Q: The target is a DUF4440 domain-containing protein from Actinomycetes: MPDSEREAELLDAERTLQAAQRAGDVAALDQLLVDQLIAIGPQGGKHTKREDLAAHRDRTSVIEELVEEELDLLVVGSTGVTFFLGRVAGVFDGGPFAARLRYTRTWIHDDAHGWRVLAAHISPV

The starting minibinder is: GEILNKPELFARIRELIQAGDVAEYAAVFRDNRAAFRKNSDEFRERFAAGNLPFLERVFREHLEEYAGFRIL

A model of the two together, with the target as the first chain:
């Protein structure tokens, strides 16, 4: 598959992930995240896919605003990286929250699953 | 810290947001976690959307109060 076609697919996957996060769509998130996912939150904490899904499932985290300000993509073979900058607001673990955050997501591609997130690192700006 | 009942907490939060008192808001948030969690929908509806810059300052200036939160 050409890198340009994979890049277009990665853009679509990134925005599908954003929509799933905004909606708290656990089934969609489950398909977009590999089981081995490690995500580093903006305060440095390490979290698993299971923890992320649980927060959405039980609605202790509810995202009300997720506004993309910038998005950059890199694709090299079956590895992709997305660089999101935007504003996130809602409730996380029961606490009201708003921040401007940068997400670096490392994605992997295979023919069976398409693009899925392997790792994420989130930093405050 | 001071543990507040629901009407006291709402009044205190409104006062602190209006005053721009990020540090005291962070202290009240720390000391009243259960009440914030129990009333999160109402806090979200009443305060969050209209006060995003204030909440951004709270997070930026008092990151430690969010230790362990799954902000993903």
């Amino acid at each position: 598959m050409p890198d340009s076609e994979r890049e277009a697919e990665l853009l679509d996957a990134e925005r599908t992930l954003q929509a799933a996060q905004r909606a708290g769509d656990v089934a969609a998130l489950d398909q977009l995240l590999v089981d081995q996912l490690i995500a580093i939150g903006p305060q440095g904490g390490k979290h698993t896919k299971r923890e992320d899904l649980a927060a959405h499932r039980d609605r202790t985290s509810v995202i009300e605003e997720l506004v993309e300000e910038e998005l950059d993509l890199l694709v090299v073979g079956s590895t992709g990286v997305t660089f999101f900058l935007g504003r996130v607001a809602g409730v996380f673990d029961g606490g009201p929250f708003a921040a401007r955050l940068r997400y670096t997501r490392t994605w992997i591609h295979d023919d069976a699953h398409g693009w899925r997130v392997l790792a994420a690192h989130i930093s405050p700006v | 810290g001071e543990i507040l009942n629901k009407p006291e907490l709402f009044a205190r939060i409104r006062e602190l947001i209006q005053a721009g008192d990020v540090a005291e808001y962070a202290a009240v948030f720390r000391d009243n976690r259960a009440a914030f969690r129990k009333n999160s929908d109402e806090f979200r509806e009443r305060f969050a959307a209209g006060n995003l810059p204030f909440l951004e300052r709270v997070f930026r200036e008092h990151l430690e109060e969010y230790a362990g939160f799954r902000i993903l």

A: All structures and binding outcomes here are predicted, not measured.

Q: Is the binder mutation L63K beneficial, detrimental or neutral?

A: Neutral in the predictions, so the starting design remains the reference. Leu63 rests against target Gln43, and lysine keeps that contact while adding a backbone hydrogen bond to it.

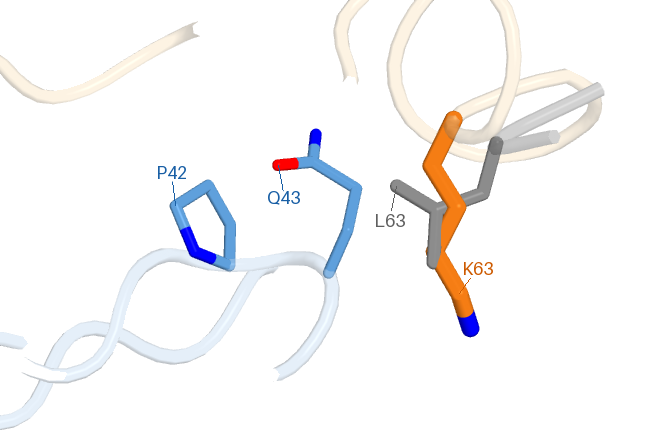
L63K beside target Pro42 and Gln43, with the old side chain gray, the new one orange and target residues blue. In every panel, a dashed line is a polar contact in that particular model; some don't hold up in repeat predictions, and the text doesn't count them.

Q: Does E56L weaken binding?

A: Yes, predicted binding falls sharply. In binder helix 3, Glu56 forms a salt bridge with target Arg87 and lies against Ala98 and Ala99. Leucine cannot pair with that charge, which may be why the variant has no reliable pose.

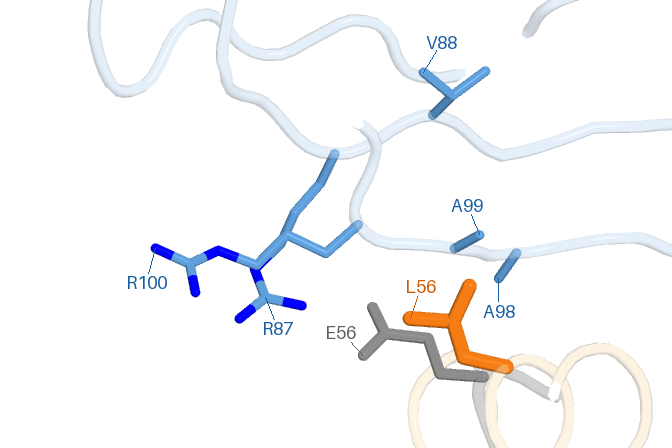
E56L overlaid on the reference pose, near target Arg87, Ala98 and Ala99.

Q: Does E56K improve binding, or is it a liability?

A: It is a severe predicted liability, again without a dependable pose. Lysine gives up the salt bridge and would probably repel target Arg87.

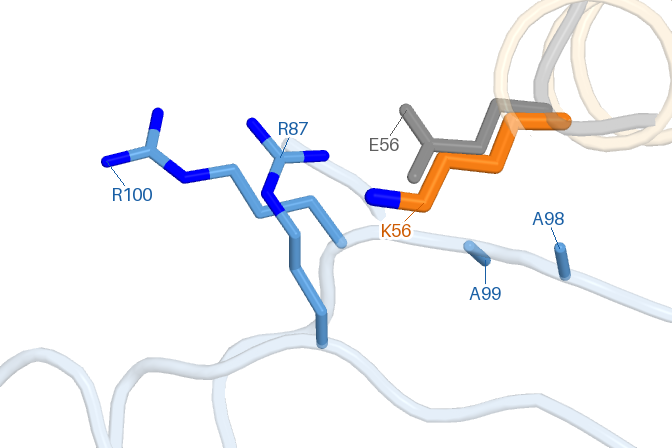
E56K overlaid on the reference pose, near target Arg87 and Arg100.

Q: Tell me whether Y66H/A67L binds better or worse than the reference.

A: Far worse, as modelled. Binder Tyr66 meets target Phe97 and makes a backbone hydrogen bond to Gln43, whereas histidine only grazes the surface. Binder position 67 hardly engages either way. Losing tyrosine is a plausible cause, but the pair does not isolate it.

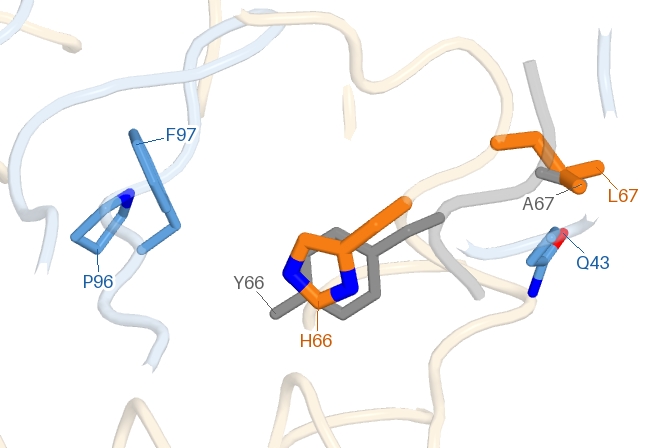
Y66H/A67L with target Gln43, Pro96 and Phe97.

Q: Does R44E/Y66E give better affinity than the reference?

A: No, much poorer predicted affinity, with no trustworthy pose. Binder Arg44 contacts target Val91 and forms a salt bridge with target Glu64, which a glutamate would likely repel. The binder also loses its Tyr66 ring, so either mutation could be responsible.

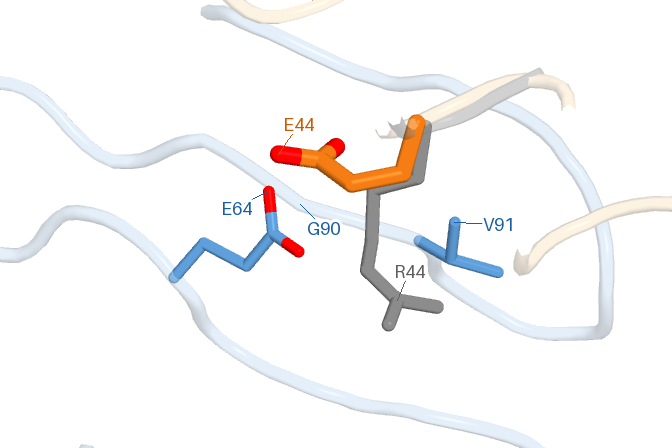
R44E overlaid on the reference pose, near target Glu64 and Val91.

Q: Is the effect of Y66R on affinity positive, negative or null?

A: Strongly negative, by prediction. Arginine makes no lasting contact in place of tyrosine's, and binder Arg70 loses its bonds to target Asp93. The tyrosine may help seat this binder loop.

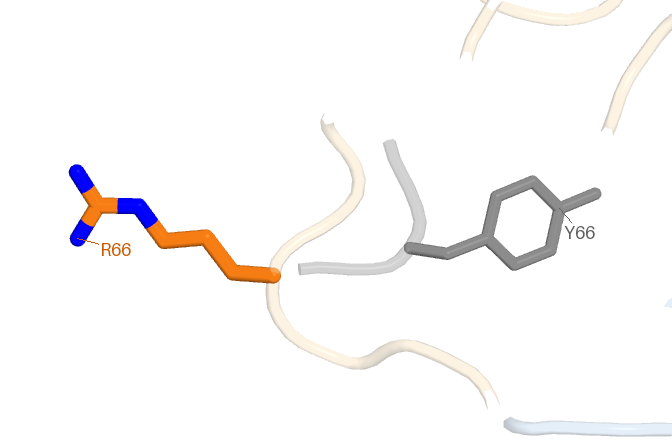
Y66R with the old binder overlaid on the new pose and no target residue near enough to draw.

Q: Which label fits F29Y: beneficial, detrimental or neutral?

A: Beneficial for predicted binding, and this variant becomes the reference. The ring in binder helix 2 still lies against target Gly95 and now hydrogen bonds to the backbone of Phe92, presumably through its added hydroxyl. Binder Phe36 also gains contact with target Gly94 and Gly95, whose lack of side chains lets rings approach closely.

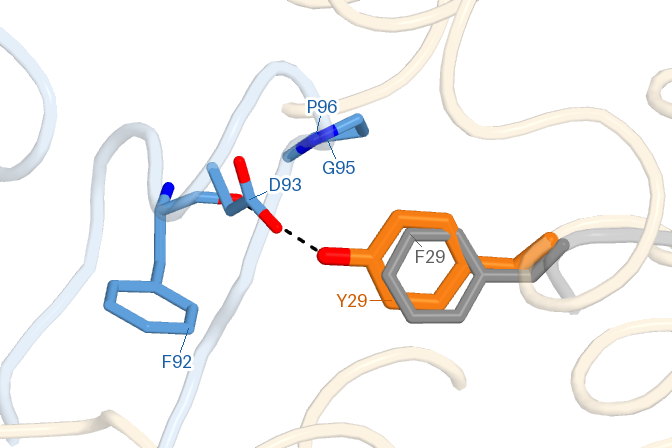
F29Y with target Phe92, Asp93, Gly95 and Pro96.

Q: Does Y25R weaken binding?

A: Yes, the predicted loss is large, and the binder cannot be placed with confidence. Tyr25 in helix 2 only brushes target Pro96, so direct contacts explain little. It may support the binder's own fold.

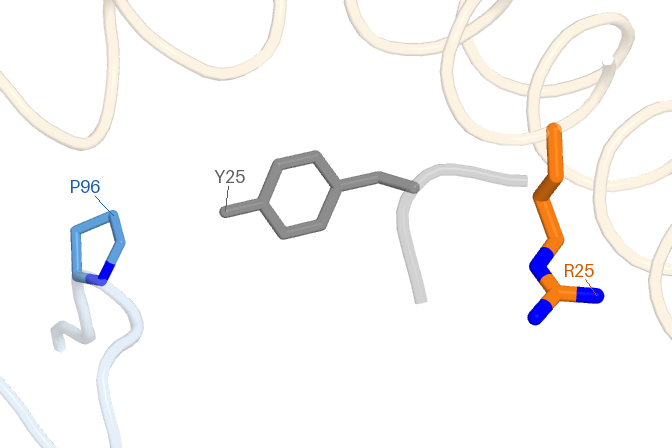
Y25R overlaid on the reference pose, near target Pro96.

Q: Is E64L an improvement or a liability?

A: A major liability, as computed. The binder's loop residue Glu64 hardly reaches target Gln43, while leucine contacts Gln43 and Pro124 and adds a backbone hydrogen bond. However, binder Tyr29 loses its hydrogen bond, and binder Ser40 and Leu55 lose packing. The local gain may come at the expense of the wider fit.

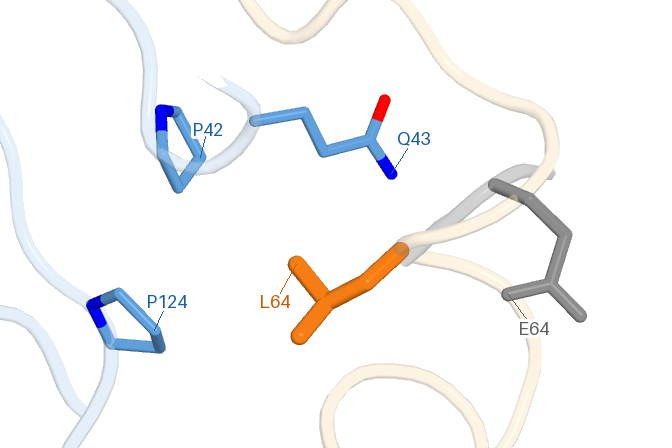
E64L with target Pro42, Gln43 and Pro124.

Q: Does A48G/L72I leave binding better or worse?

A: Better in the predictions, and both mutations carry forward. Binder position 48 still only skims target Pro96. Like leucine, the terminal Ile72 sits against target Leu37, Ala39 and Asp52, with backbone hydrogen bonds to Gln21, Asp52 and Arg105. These contacts do not explain the gain, and neither mutation can be credited alone.

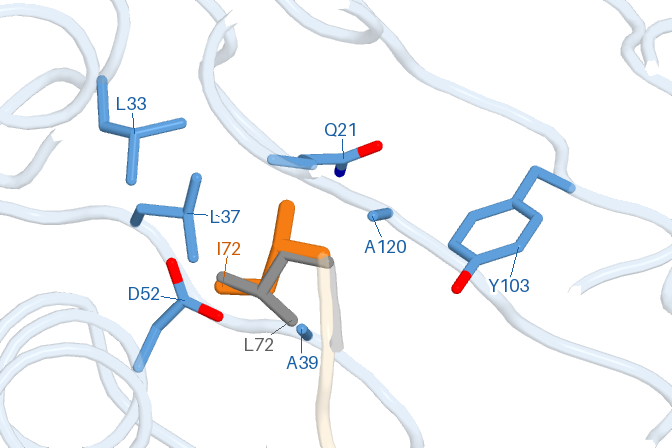
L72I with target Gln21, Leu37, Ala39 and Asp52.

Q: Does F43D give better affinity than this reference?

A: No, poorer predicted affinity. Phe43 in helix 2 lightly touches target Gly94 and Pro96, while aspartate holds no stable contact. Binder Phe36 and Ser40 also lose their packing against target Gly94, suggesting that a charge here unsettles the helix face.

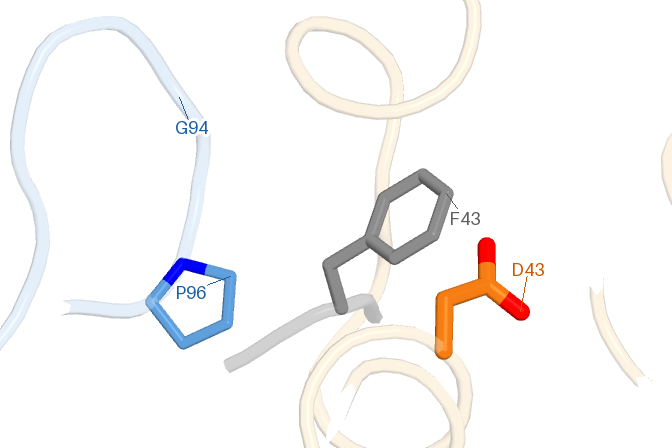
F43D with target Gly94 and Pro96.

Q: Is the effect of L63H/E65T positive, negative or null?

A: Negative for modelled affinity. Binder Leu63 now reaches target Gln43 and Pro124; histidine adds a backbone hydrogen bond to the first but loses the second. Threonine drops binder Glu65's faint contact with target Phe92. Lost nonpolar packing may matter, though the two effects cannot be separated.

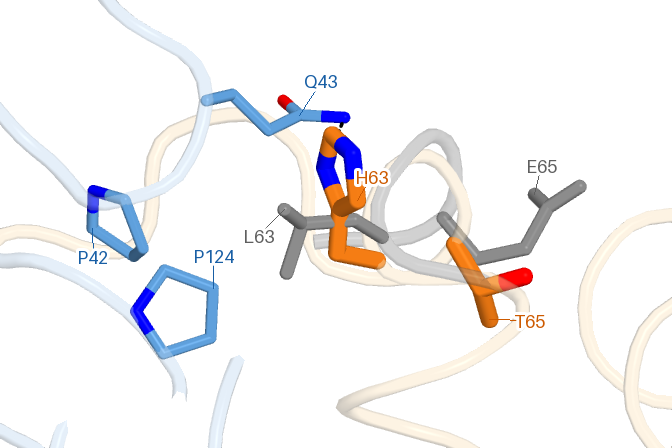
L63H/E65T with target Pro42, Gln43 and Pro124.

Q: Would you label F59E beneficial, detrimental or neutral?

A: Highly detrimental to predicted binding. Phe59 in helix 3 covers target Pro42, Ala99 and Leu101. Glutamate touches target Phe97 and Ala99 instead, and binder Tyr29 loses its hydrogen bond. This nonpolar patch probably offers a carboxylate little in return for shedding water.

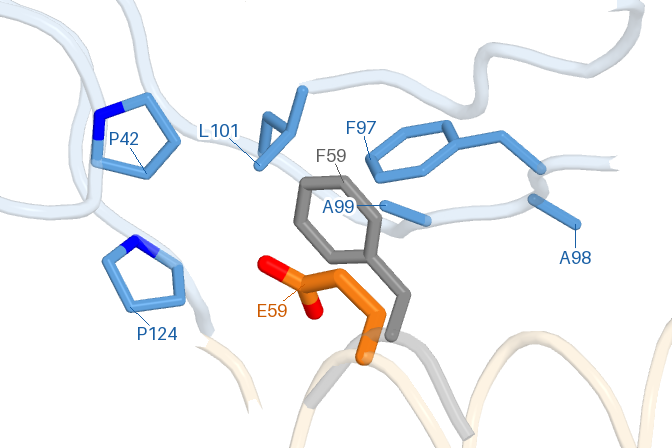
F59E with target Pro42, Phe97, Ala99 and Leu101.

Q: Does E56F weaken binding?

A: Yes, it is expected to weaken it greatly. Phenylalanine lies against target Arg87, Ala89 and Ala98, but that packing apparently cannot replace glutamate's salt bridge.

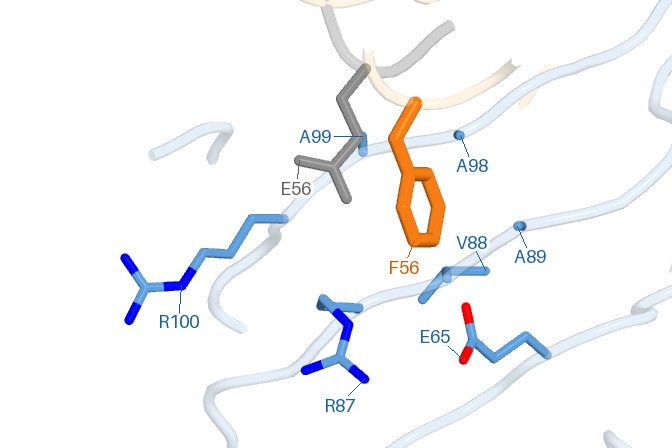
E56F with target Arg87, Ala89 and Ala98.

Q: Does F69R improve binding, or is it a liability?

A: It is a large liability in the model. The binder's loop residue Phe69 nestles among target Pro42, Phe92, Phe97 and Leu101, whereas arginine merely grazes Phe92. That hydrophobic cluster seems to suit a ring much more than a charge.

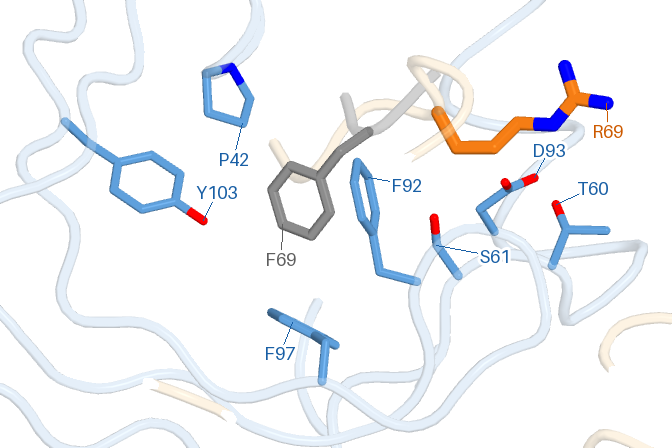
F69R with target Pro42, Phe92 and Phe97.

Q: Tell me whether E64H binds better or worse than the reference.

A: Worse, by prediction. Histidine loses binder Glu64's slight contact with target Gln43, and binder Phe59 comes away from target Pro42. As with leucine here, contacts suffer elsewhere, so glutamate may help shape the binder's loop.

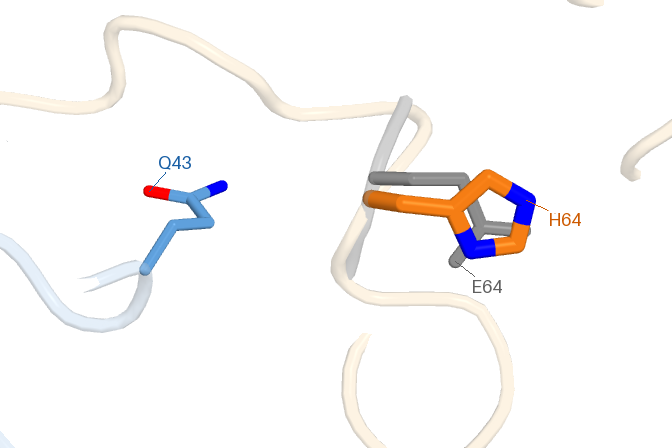
E64H with target Gln43.

Q: Does F43L give better affinity than the reference?

A: Yes, better predicted affinity, making it the new reference. Leucine only skims target Gly94 and Pro96, as phenylalanine does, so contacts leave the gain unexplained. Given the aspartate result, a smaller side chain that stays nonpolar may fit the binder's own packing better.

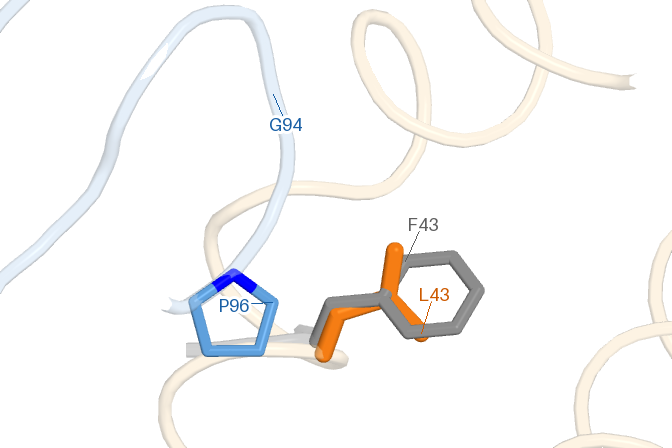
F43L with target Gly94 and Pro96.

Q: Is the effect of A67E positive, negative or null?

A: About null for computed affinity, so the binder keeps Ala67. Both side chains only brush target Gln43, suggesting that this loop position is exposed enough to accept a charge.

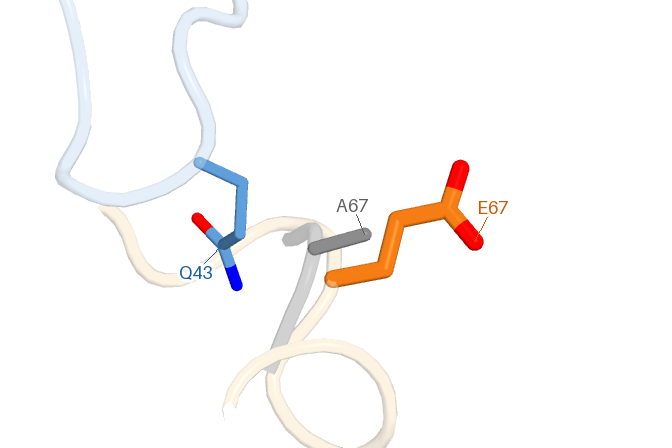
A67E with target Gln43.

Q: Choose a label for E56V: beneficial, detrimental or neutral.

A: Severely detrimental, as predicted. Valine keeps no consistent hold on the target, losing both the Arg87 salt bridge and the packing against Ala98 and Ala99. The missing negative charge is the likely thread through every replacement of binder Glu56.

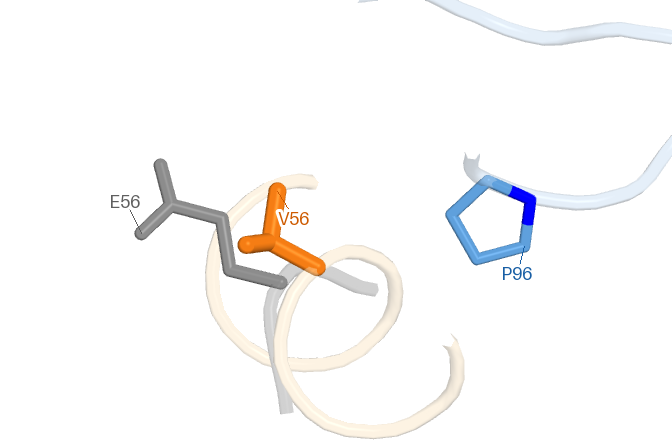
E56V near target Pro96, with the old binder overlaid on the new pose.

Q: Which design ranks best overall?

A: The one carrying F29Y/F43L/A48G/L72I, which has a confidently modelled interface and far better predicted binding than the start: GEILNKPELFARIRELIQAGDVAEYAAVYRDNRAAFRKNSDELRERFGAGNLPFLERVFREHLEEYAGFRII

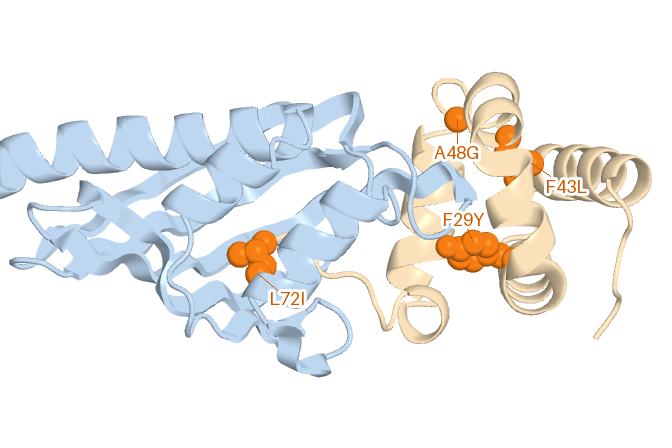
The whole final complex, with the target pale blue, the binder pale orange and side chains that differ from the start as orange spheres.

Q: What does this target want from a binder?

A: The predictions favor glutamate at binder position 56, facing target Arg87, and phenylalanines at binder positions 59 and 69, covering the nonpolar surface around target Pro42 and Leu101. They favor tyrosine at binder position 29, bonding to the backbone of target Phe92, and at 66, lying against that same residue.

Binder Arg33 and Arg37 pair with target Asp93, binder Arg44 pairs with target Glu64, and the binder's tail makes backbone hydrogen bonds, though no variant isolates these contributions. Away from the main contacts, the predictions prefer Tyr25, Leu43 and Glu64 in the binder. Its Gly48 and Ile72 are supported only as a pair.

They tolerate binder Lys63 or Glu67, but argue against removing the acid at 56, putting arginine at 25, 66 or 69, or placing an acid at 43 or 59. They also disfavor extra local packing that costs contacts elsewhere.